**Residue changes at the interface between a nanobody and an EVE domain-containing protein**

A methionine that a binder can reach, with a glycine on one side and a pair of arginines close by in sequence, is the most distinctive feature of this site. It belongs to an EVE domain-containing protein from Rhodobacterales; the sequence used may be a single domain of that protein.

Target sequence: MAKYWIGVAHRKQALSAKSVGFVALSHGKKSAVSKLSAGDGVIYYAPKTDFEGDAVQAVITLATITGTEIYERNMPDTDFRPWVIDATYEEISEIPIRPILESLSFVKDIRYWGMAFRRSQFEISEPDFHVLATAMRGQ

The binder is a nanobody, numbered here sequentially along the chain.

Starting nanobody: EVQLQASGGGLVQAGGSLRLSCAASRSLASLDSLGWYRQAPGKQRELVASIFIFGGTEYPDSVKGRFAISRDNAENTVYLQMNSLKPEDTAVYYCNTLDEDNREFWGQGTQVTVSS

Modelled complex:
């Protein structure tokens, strides 16, 4: 049974993962991607463009896990070697989160909605994933 | 396991400022979120400020615009800058953190007393 996940990352990192075709979560921790299985859905939410960058507050990418094995990958320009799993990405629109917050069951209090994204990785229900994916697909 | 040590509390006159510090036993870059909560006698513990590893902060309306959370990764320290303090800000202030495995850790409290 497929599971559905939110990953929290900078927009730059989410787009980099999309361009190559992998998912990395929780700043590249092995334990994070070890929870993923082929067929799982992953949406990246980005609070900001990058470290100390501009605000984004949007869902950026929509991925389906295709890999069955996790592995380390070299990232250009750094010694950063995140653990990753292969994924395919849909062509979608980046969607600001604020207009859709009331439709998400994992957002318990709209006044403090940012608290829902305080984890770098968390599982969400299929209906919540569908709400986000529908918006991102332009439907 | 994360150990947190809060400090910087004290007595301050209304309208004054105070800065709380919370030192962590691990790199802040390995923690998903950091926050400050407060508890006045007879009241429930309430959120004061939270800051997240990939960006973003949250504040309740009662402190928004007056309090600011920040972090210094080099010092492994989270700060709470409290300005325009009011007697109703009097409470024990606690820092907390959420690690990469969604485990929550709390520091010991530091007393803040705001006199009229």
């Amino acid at each position: 049974m497929a599971k559905y996940w939110i990953g929290v990352a900078h927009r730059k990192q989410a787009l980099s993962a999309k361009s190559v075709g992998f998912v990395a979560l929780s700043h590249g921790k092995k334990s994070a991607v070890s929870k993923l299985s082929a067929g799982d859905g992953v949406i990246y939410y980005a609070p900001k463009t990058d470290f100390e960058g501009d605000a984004v507050q949007a869902v950026i990418t929509l991925a389906t896990i295709t890999g069955t094995e996790i592995y380390e990958r070299n990232m250009p320009d750094t010694d950063f070697r995140p653990w990753v799993i292969d994924a395919t990405y849909e062509e979608i629109s980046e969607i600001p989160i604020r207009p859709i917050l009331e439709s998400l069951s994992f957002v318990k209090d709209i006044r403090y909605w940012g608290m829902a994204f305080r984890r770098s990785q968390f599982e969400i229900s299929e209906p919540d994933f569908h709400v986000l994916a529908t918006a991102m697909r332009g439907q | 396991e994360v150990q947190l040590q809060a400090s910087g509390g004290g007595l301050v006159q209304a309208g004054g400022s105070l800065r709380l510090s919370c030192a962590a036993s691990r790199s802040l870059a390995s923690l998903d979120s950091l926050g400050w909560y407060r508890q006045a006698p007879g009241k429930q513990r309430e959120l004061v400020a939270s800051i997240f590893i990939f960006g973003g902060t949250e504040y309740p309306d009662s402190v928004k615009g007056r309090f600011a959370i920040s972090r210094d990764n080099a010092e492994n320290t989270v700060y709470l800058q409290m300005n325009s303090l009011k007697p109703e800000d009097t409470a024990v202030y606690y820092c907390n953190t959420l690690d990469e495995d969604n485990r929550e850790f709390w520091g010991q409290g530091t007393q803040v007393t705001v006199s009229s």

Every structure and every effect on binding described below is computed by a structure prediction model, not measured.

The methionine is target M115, flanked by G114 and followed by R118 and R119. The rest of the site includes target K29, H10, H27, P47 and Y112. In the starting model, binder F52 lies against G114, M115 and R118, while binder F54 fills a neighbouring area formed by V8, A9, H10, H27, P47 and S120. Binder acids face the basic residues: D32 lies by R119, E100 by K29, and E104 pairs with R118. Each mutant below is built on the working design, which is at first the starting nanobody.

1. The first mutant carries G55H, E58R and L98W. G55 just reaches target P47 and K48. E58 contacts Y112, G114 and M115, and its side chain hydrogen-bonds to the backbone of G114. L98 rests on R118 and R119. Predicted affinity for the target after G55H/E58R/L98W: much reduced. The working design stands. The mutant's modelled pose is too uncertain for contacts to be read. A long, positively charged arginine may sit poorly against Y112 and M115, but the three mutations are not separated.

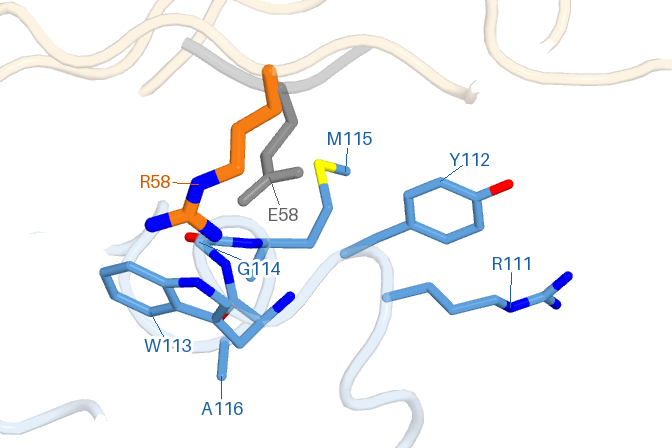
Close-up of E58R laid onto the earlier design's pose, with the old side chain in gray, the new one in orange and target residues, including Y112, G114 and M115, in blue. Each close-up shows one of several predicted models, with close polar atoms joined by dashes; the text goes by what most predictions agree on, which may be fewer bonds.

2. The next mutant combines F54L with D101S. F54 sits among target V8, A9, H10, H27, P47 and S120, while D101 only grazes S31. Under F54L/D101S, the interface with the target is predicted to become much weaker, and neither mutation is kept. No dependable pose emerges. Leucine is smaller than phenylalanine and lacks its ring, so it probably fills this area less well.

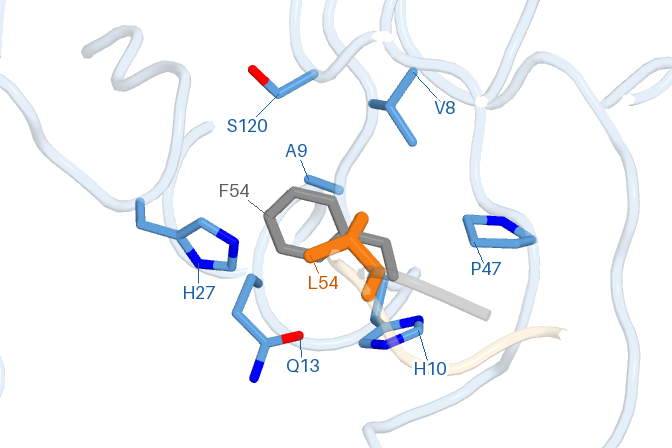
Close-up of F54L with target residues including V8, H10, H27 and P47.

3. F52Q and E100D are introduced together. F52 covers target G114, M115 and R118; E100 lies against K29. The F52Q/E100D variant is a drop: it is predicted to bind the target far worse. The working design is unchanged, and the new contacts cannot be assigned with confidence. E100D preserves the negative charge, so the likelier problem is the polar glutamine placed beside M115, although the pair leaves this unproven.

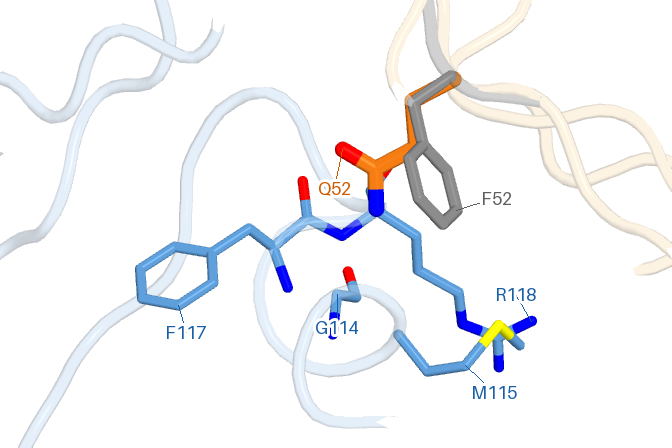
Close-up of F52Q laid onto the earlier design's pose, with target G114, M115, F117 and R118.

4. This mutant has F52W and Y59V. F52 makes the same contacts with G114, M115 and R118, and Y59 lightly meets target Y112. Predicted affinity for the target after F52W/Y59V: much reduced, so both mutations are set aside. The model gives no reliable placement for either side chain. Tryptophan keeps the aromatic character but is larger, and its extra bulk may not fit.

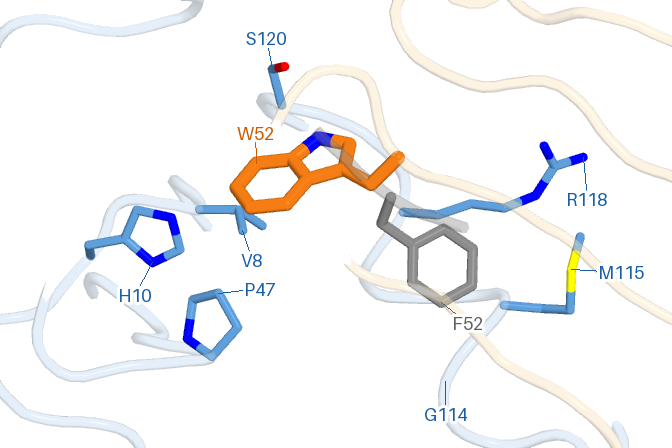
Close-up of F52W with target residues including G114, M115, R118 and P47.

5. S33Y is paired with N102I. S33 comes just within reach of target R118, and N102 lies on R119. Under S33Y/N102I, the interface is predicted to become much weaker, and the working design is retained. Its contacts cannot be read from so uncertain a pose. One plausible reason is that isoleucine gives R119 a greasy neighbour in place of a polar one; the bulk of tyrosine at position 33 could matter equally.

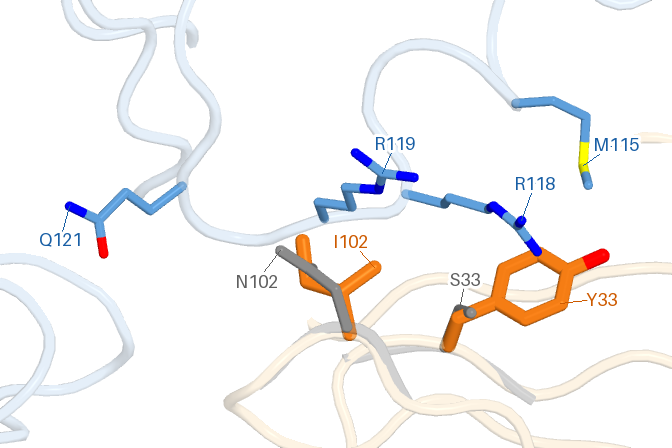
Close-up of S33Y and N102I laid onto the earlier design's pose, with target M115, R118, R119 and Q121.

6. Here D32Q, F52H and F54V are combined. D32 touches target R119 and S120, and its side chain hydrogen-bonds to both the side chain and the backbone of S120. F52 and F54 keep the contacts already described. The D32Q/F52H/F54V variant is a drop, predicted to bind the target far worse, and nothing is carried forward. The interface is not resolved with confidence. The mutant removes a negative charge near R119 and shrinks the side chain at position 54, either of which could contribute.

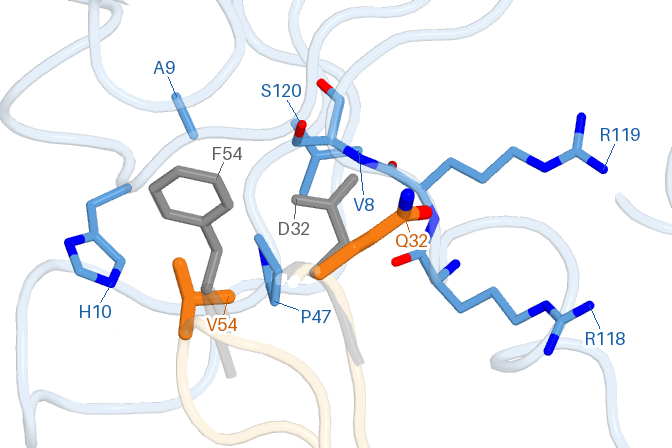
Close-up of D32Q and F54V laid onto the earlier design's pose, with target residues including H10, P47, R119 and S120.

7. Y59G is combined with E100D. Y59 has only slight contact with target Y112, and E100 lies against K29. Predicted affinity for the target after Y59G/E100D: improved. Both mutations enter the working design. D100 stays against K29 and now forms a salt bridge with it, while G59 still just meets Y112. Elsewhere, the side chain of E58 gains a hydrogen bond to the backbone of W113, and E104 loses its salt bridge with R118. The new charge pairing is a likely contributor, though Y59G is not tested separately.

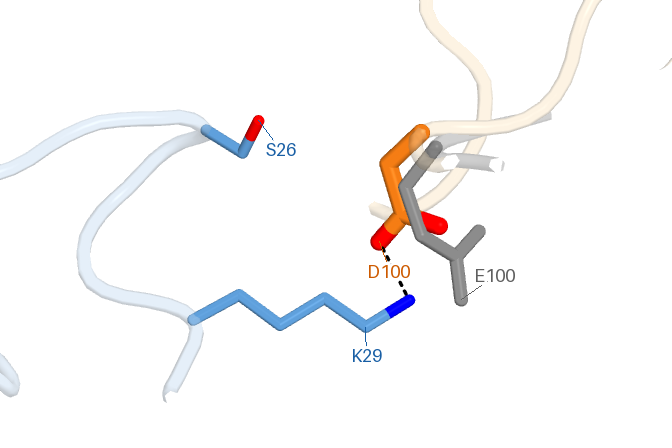
Close-up of E100D with target S26 and K29.

8. F54Y and N102D come next. In the working design, F54 touches target V8, A9, H10, P47 and S120, and its backbone hydrogen-bonds to H10; N102 lies on R119. Under F54Y/N102D, the interface is predicted to become neither clearly stronger nor clearly weaker, so F54 and N102 remain. Y54 keeps the backbone bond and most of its neighbours, loses S120, and gains a side-chain hydrogen bond to the backbone of H27. D102 adds a salt bridge with R119. The contacts do not show why these additions bring no overall gain.

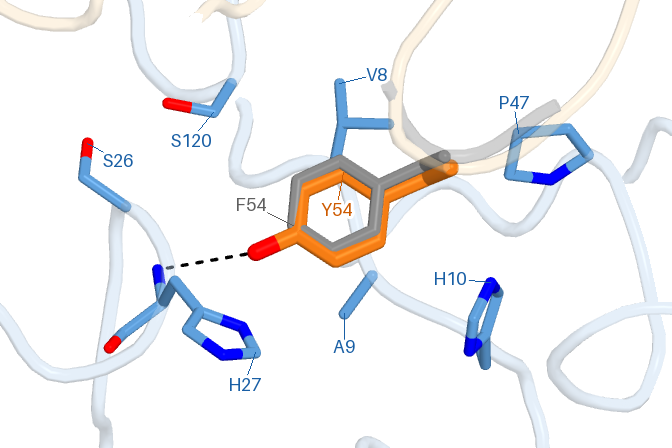
Close-up of F54Y with target residues including H10, H27, P47 and S120.

9. This mutant contains L34N, F54Y and E58V. L34 has no steady contact with the target. F54 has the contacts just given, and E58 touches Y112, G114 and M115 while bonding to the backbones of W113 and G114. The L34N/F54Y/E58V variant is a keeper: it is predicted to bind the target better, and all three mutations are carried forward. Y54 retains its surroundings, regains H27 as a neighbour and hydrogen-bonds to it. V58 keeps Y112 and G114 but gives up M115 and both bonds; S50 also loses M115. Tyrosine's added polar group beside an aromatic ring may help, but the three effects cannot be separated.

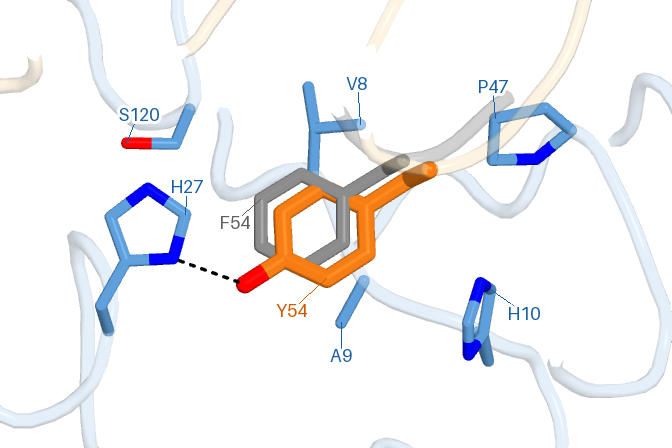
Close-up of F54Y with target residues including V8, H10, H27 and P47.

10. S33I, S50L and Y54M are made together. S33 grazes target R118, S50 grazes M115, and Y54 has the contacts and hydrogen bonds gained in the previous mutant. Predicted affinity for the target after S33I/S50L/Y54M: much reduced. The working design is kept, and the modelled interface is too unsure to interpret. Methionine provides neither the ring nor the hydroxyl of tyrosine, a probable handicap at position 54.

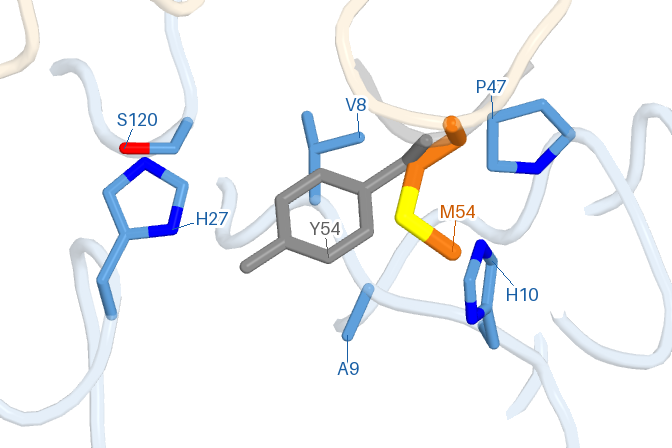
Close-up of Y54M laid onto the earlier design's pose, with target residues including H10, H27, P47 and S120.

11. F52D is joined by V58T. F52 still covers target G114, M115 and R118, and V58 touches Y112 and G114. Under F52D/V58T, the interface is predicted to become much weaker; both mutations are left out. The pose gives no trustworthy contacts. A charged aspartate probably suits M115 poorly, even with R118 nearby.

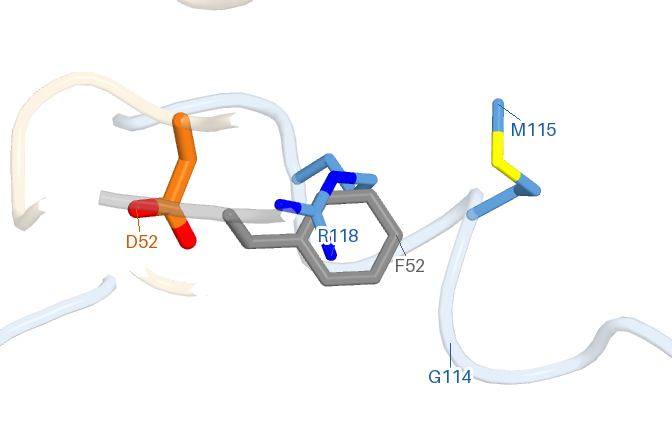
Close-up of F52D with target G114, M115 and R118.

12. This mutant has G59S, D101F and N102V. G59 is at the edge of target Y112, D101 now forms a salt bridge with K29, and N102 lies on R119. The G59S/D101F/N102V variant is a drop, predicted to bind the target far worse, and the working design does not change. Its binding pose is not settled. D101F removes a negative charge facing K29, which may well be costly, though it is not tested alone.

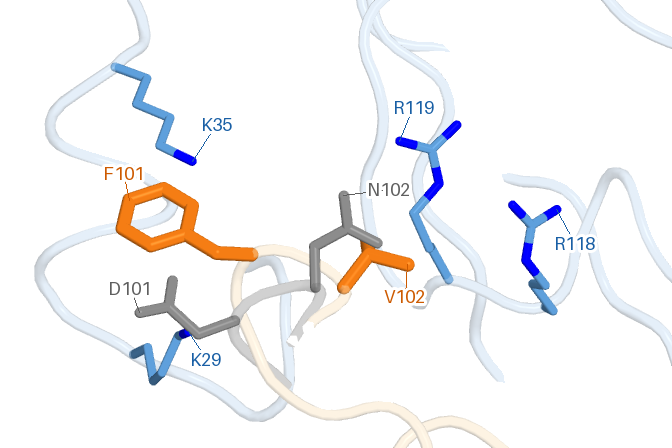
Close-up of D101F and N102V laid onto the earlier design's pose, with target K29, K35, R118 and R119.

13. A29L is combined with G59Y, which restores the starting residue at position 59. A29 lightly meets target H27, and G59 lightly meets Y112. Predicted affinity for the target after A29L/G59Y: improved, and both mutations join the working design. L29 and Y59 have the same slight contacts as the residues they replace. The visible change is at V58, which now also reaches M115. That may help, but the contacts do not say which mutation matters.

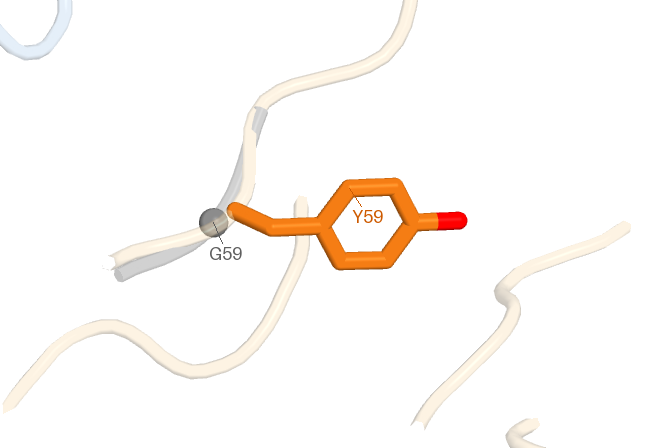
Close-up of G59Y, with no target residue near enough to be drawn.

14. D32H, I53N and N102W are introduced. D32 lies by target R119 and S120, with side-chain hydrogen bonds to H27, S120 and the backbone of S120. I53 rests on H27, and N102 on R119. Under D32H/I53N/N102W, the interface is predicted to become much weaker, and the working design is unaltered. No contacts can be read reliably. Loss of the acid beside R119 is a plausible cause, alongside the other two mutations.

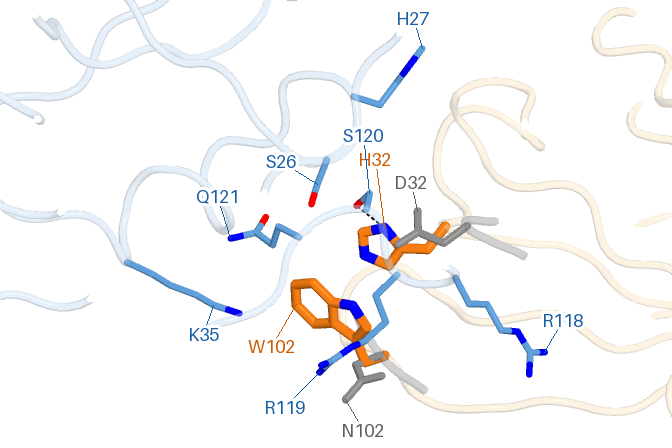
Close-up of D32H and N102W with target residues including H27, R118, R119 and S120.

15. The mutations are L29Y, I53V and G55F. L29 skims target H27, I53 rests on it, and G55 comes near P47 and K48. The L29Y/I53V/G55F variant is a drop: it is predicted to bind the target far worse, and none of it is kept. Here the contacts are readable. Y29 and V53 still meet H27, F55 reaches F51, and L47 gains M115, but Y54 loses P47. The bulk of F55 may disturb its neighbour, yet the contacts do not explain so large a loss.

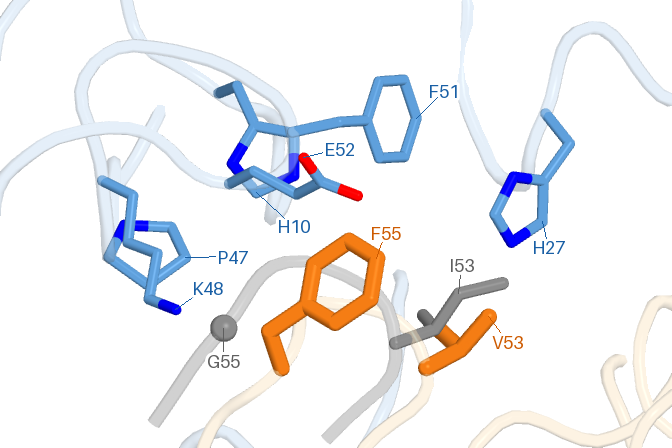
Close-up of I53V and G55F with target residues including H27, P47, K48 and F51.

16. S50L, F52D and Y54F are combined. S50 touches target M115, F52 covers G114, M115 and R118, and Y54 reaches across V8, A9, H10, H27, P47 and S120, its side chain bonding to the backbone of H27. Predicted affinity for the target after S50L/F52D/Y54F: much reduced, so the working design remains. The new interface is poorly defined. Phenylalanine at position 54 serves the starting design, so the acid placed beside M115 is a likelier cause than Y54F.

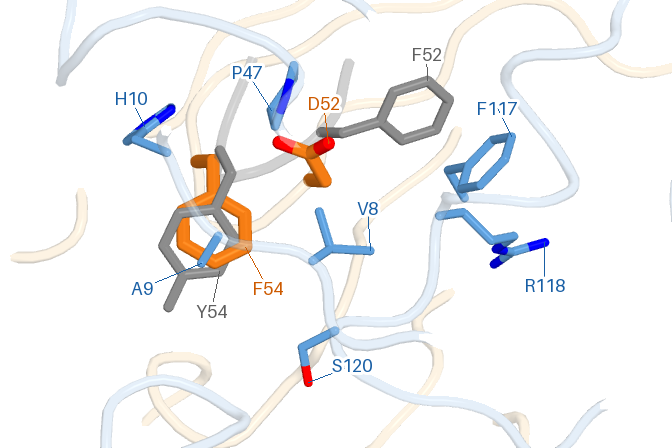
Close-up of F52D and Y54F with target residues including H10, P47, R118 and S120.

17. Y54L is paired with V58E. Y54 has the contacts just described; V58 touches target Y112, G114 and M115. Under Y54L/V58E, the interface is predicted to become much weaker, and neither mutation is adopted. The side chains have no dependable placement. Leucine lacks both the ring and the hydroxyl of tyrosine, which probably weakens this part of the interface.

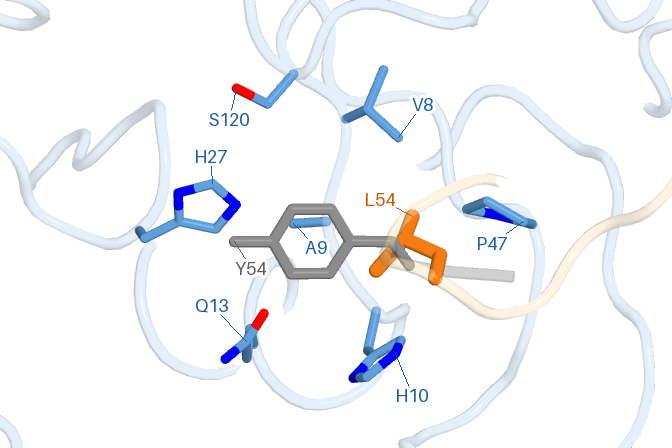
Close-up of Y54L laid onto the earlier design's pose, with target residues including V8, H10, H27 and P47.

18. I53L accompanies V58E. I53 lies against target H27, and V58 against Y112, G114 and M115. The I53L/V58E variant is a drop, predicted to bind the target far worse, and the working design is kept. Once more, its contacts are too uncertain to use. Glutamate's charge may now suit M115 less well than valine does, although glutamate serves the earlier designs; I53L could equally be responsible.

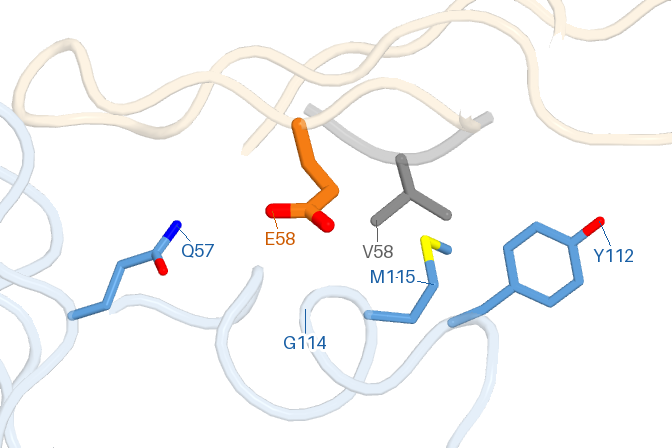
Close-up of V58E with target Q57, Y112, G114 and M115.

The overall best is the A29L/G59Y mutant of paragraph 13. It differs from the starting nanobody by A29L, L34N, F54Y, E58V and E100D, and its predicted binding is far stronger.

Best design: EVQLQASGGGLVQAGGSLRLSCAASRSLLSLDSNGWYRQAPGKQRELVASIFIYGGTVYPDSVKGRFAISRDNAENTVYLQMNSLKPEDTAVYYCNTLDDDNREFWGQGTQVTVSS

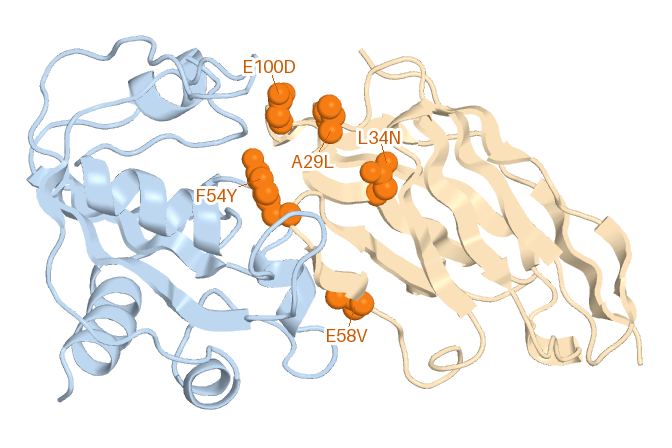
The whole complex, with the target in pale blue, the binder in pale orange and the side chains that differ from the start as orange spheres.

What this target wants from a binder, as far as the predictions favor anything, is an aromatic, largely greasy core edged with negative charge. At binder position 52, phenylalanine against G114, M115 and R118 is favored; every mutant with glutamine, histidine, aspartate or the larger tryptophan there fares far worse, always alongside other mutations. Position 54 needs an aromatic ring among V8, H10, H27 and P47. Tyrosine, which can also hydrogen-bond to H27, is in the best design, while mutants with leucine, valine or methionine all lose heavily. At position 58, valine is favored in the best design beside Y112, G114 and M115, but glutamate also works in earlier designs.

Acids suit the basic rim: aspartate at position 32 near R119, and aspartate at position 100 paired with K29. Keeping the acid at position 101 also looks prudent. Asparagine at position 102 is a sound choice by R119; aspartate there brings no clear gain, and mutants with isoleucine, valine or tryptophan fare far worse. Isoleucine at position 53, against H27, is likewise best left alone, as are the small residues at positions 33, 50 and 55, where every mutant with a bulkier side chain loses. Position 59 gives no clear lesson, since glycine and tyrosine each appear in an improved mutant. Because no mutation is tested alone, these preferences are guides rather than settled rules.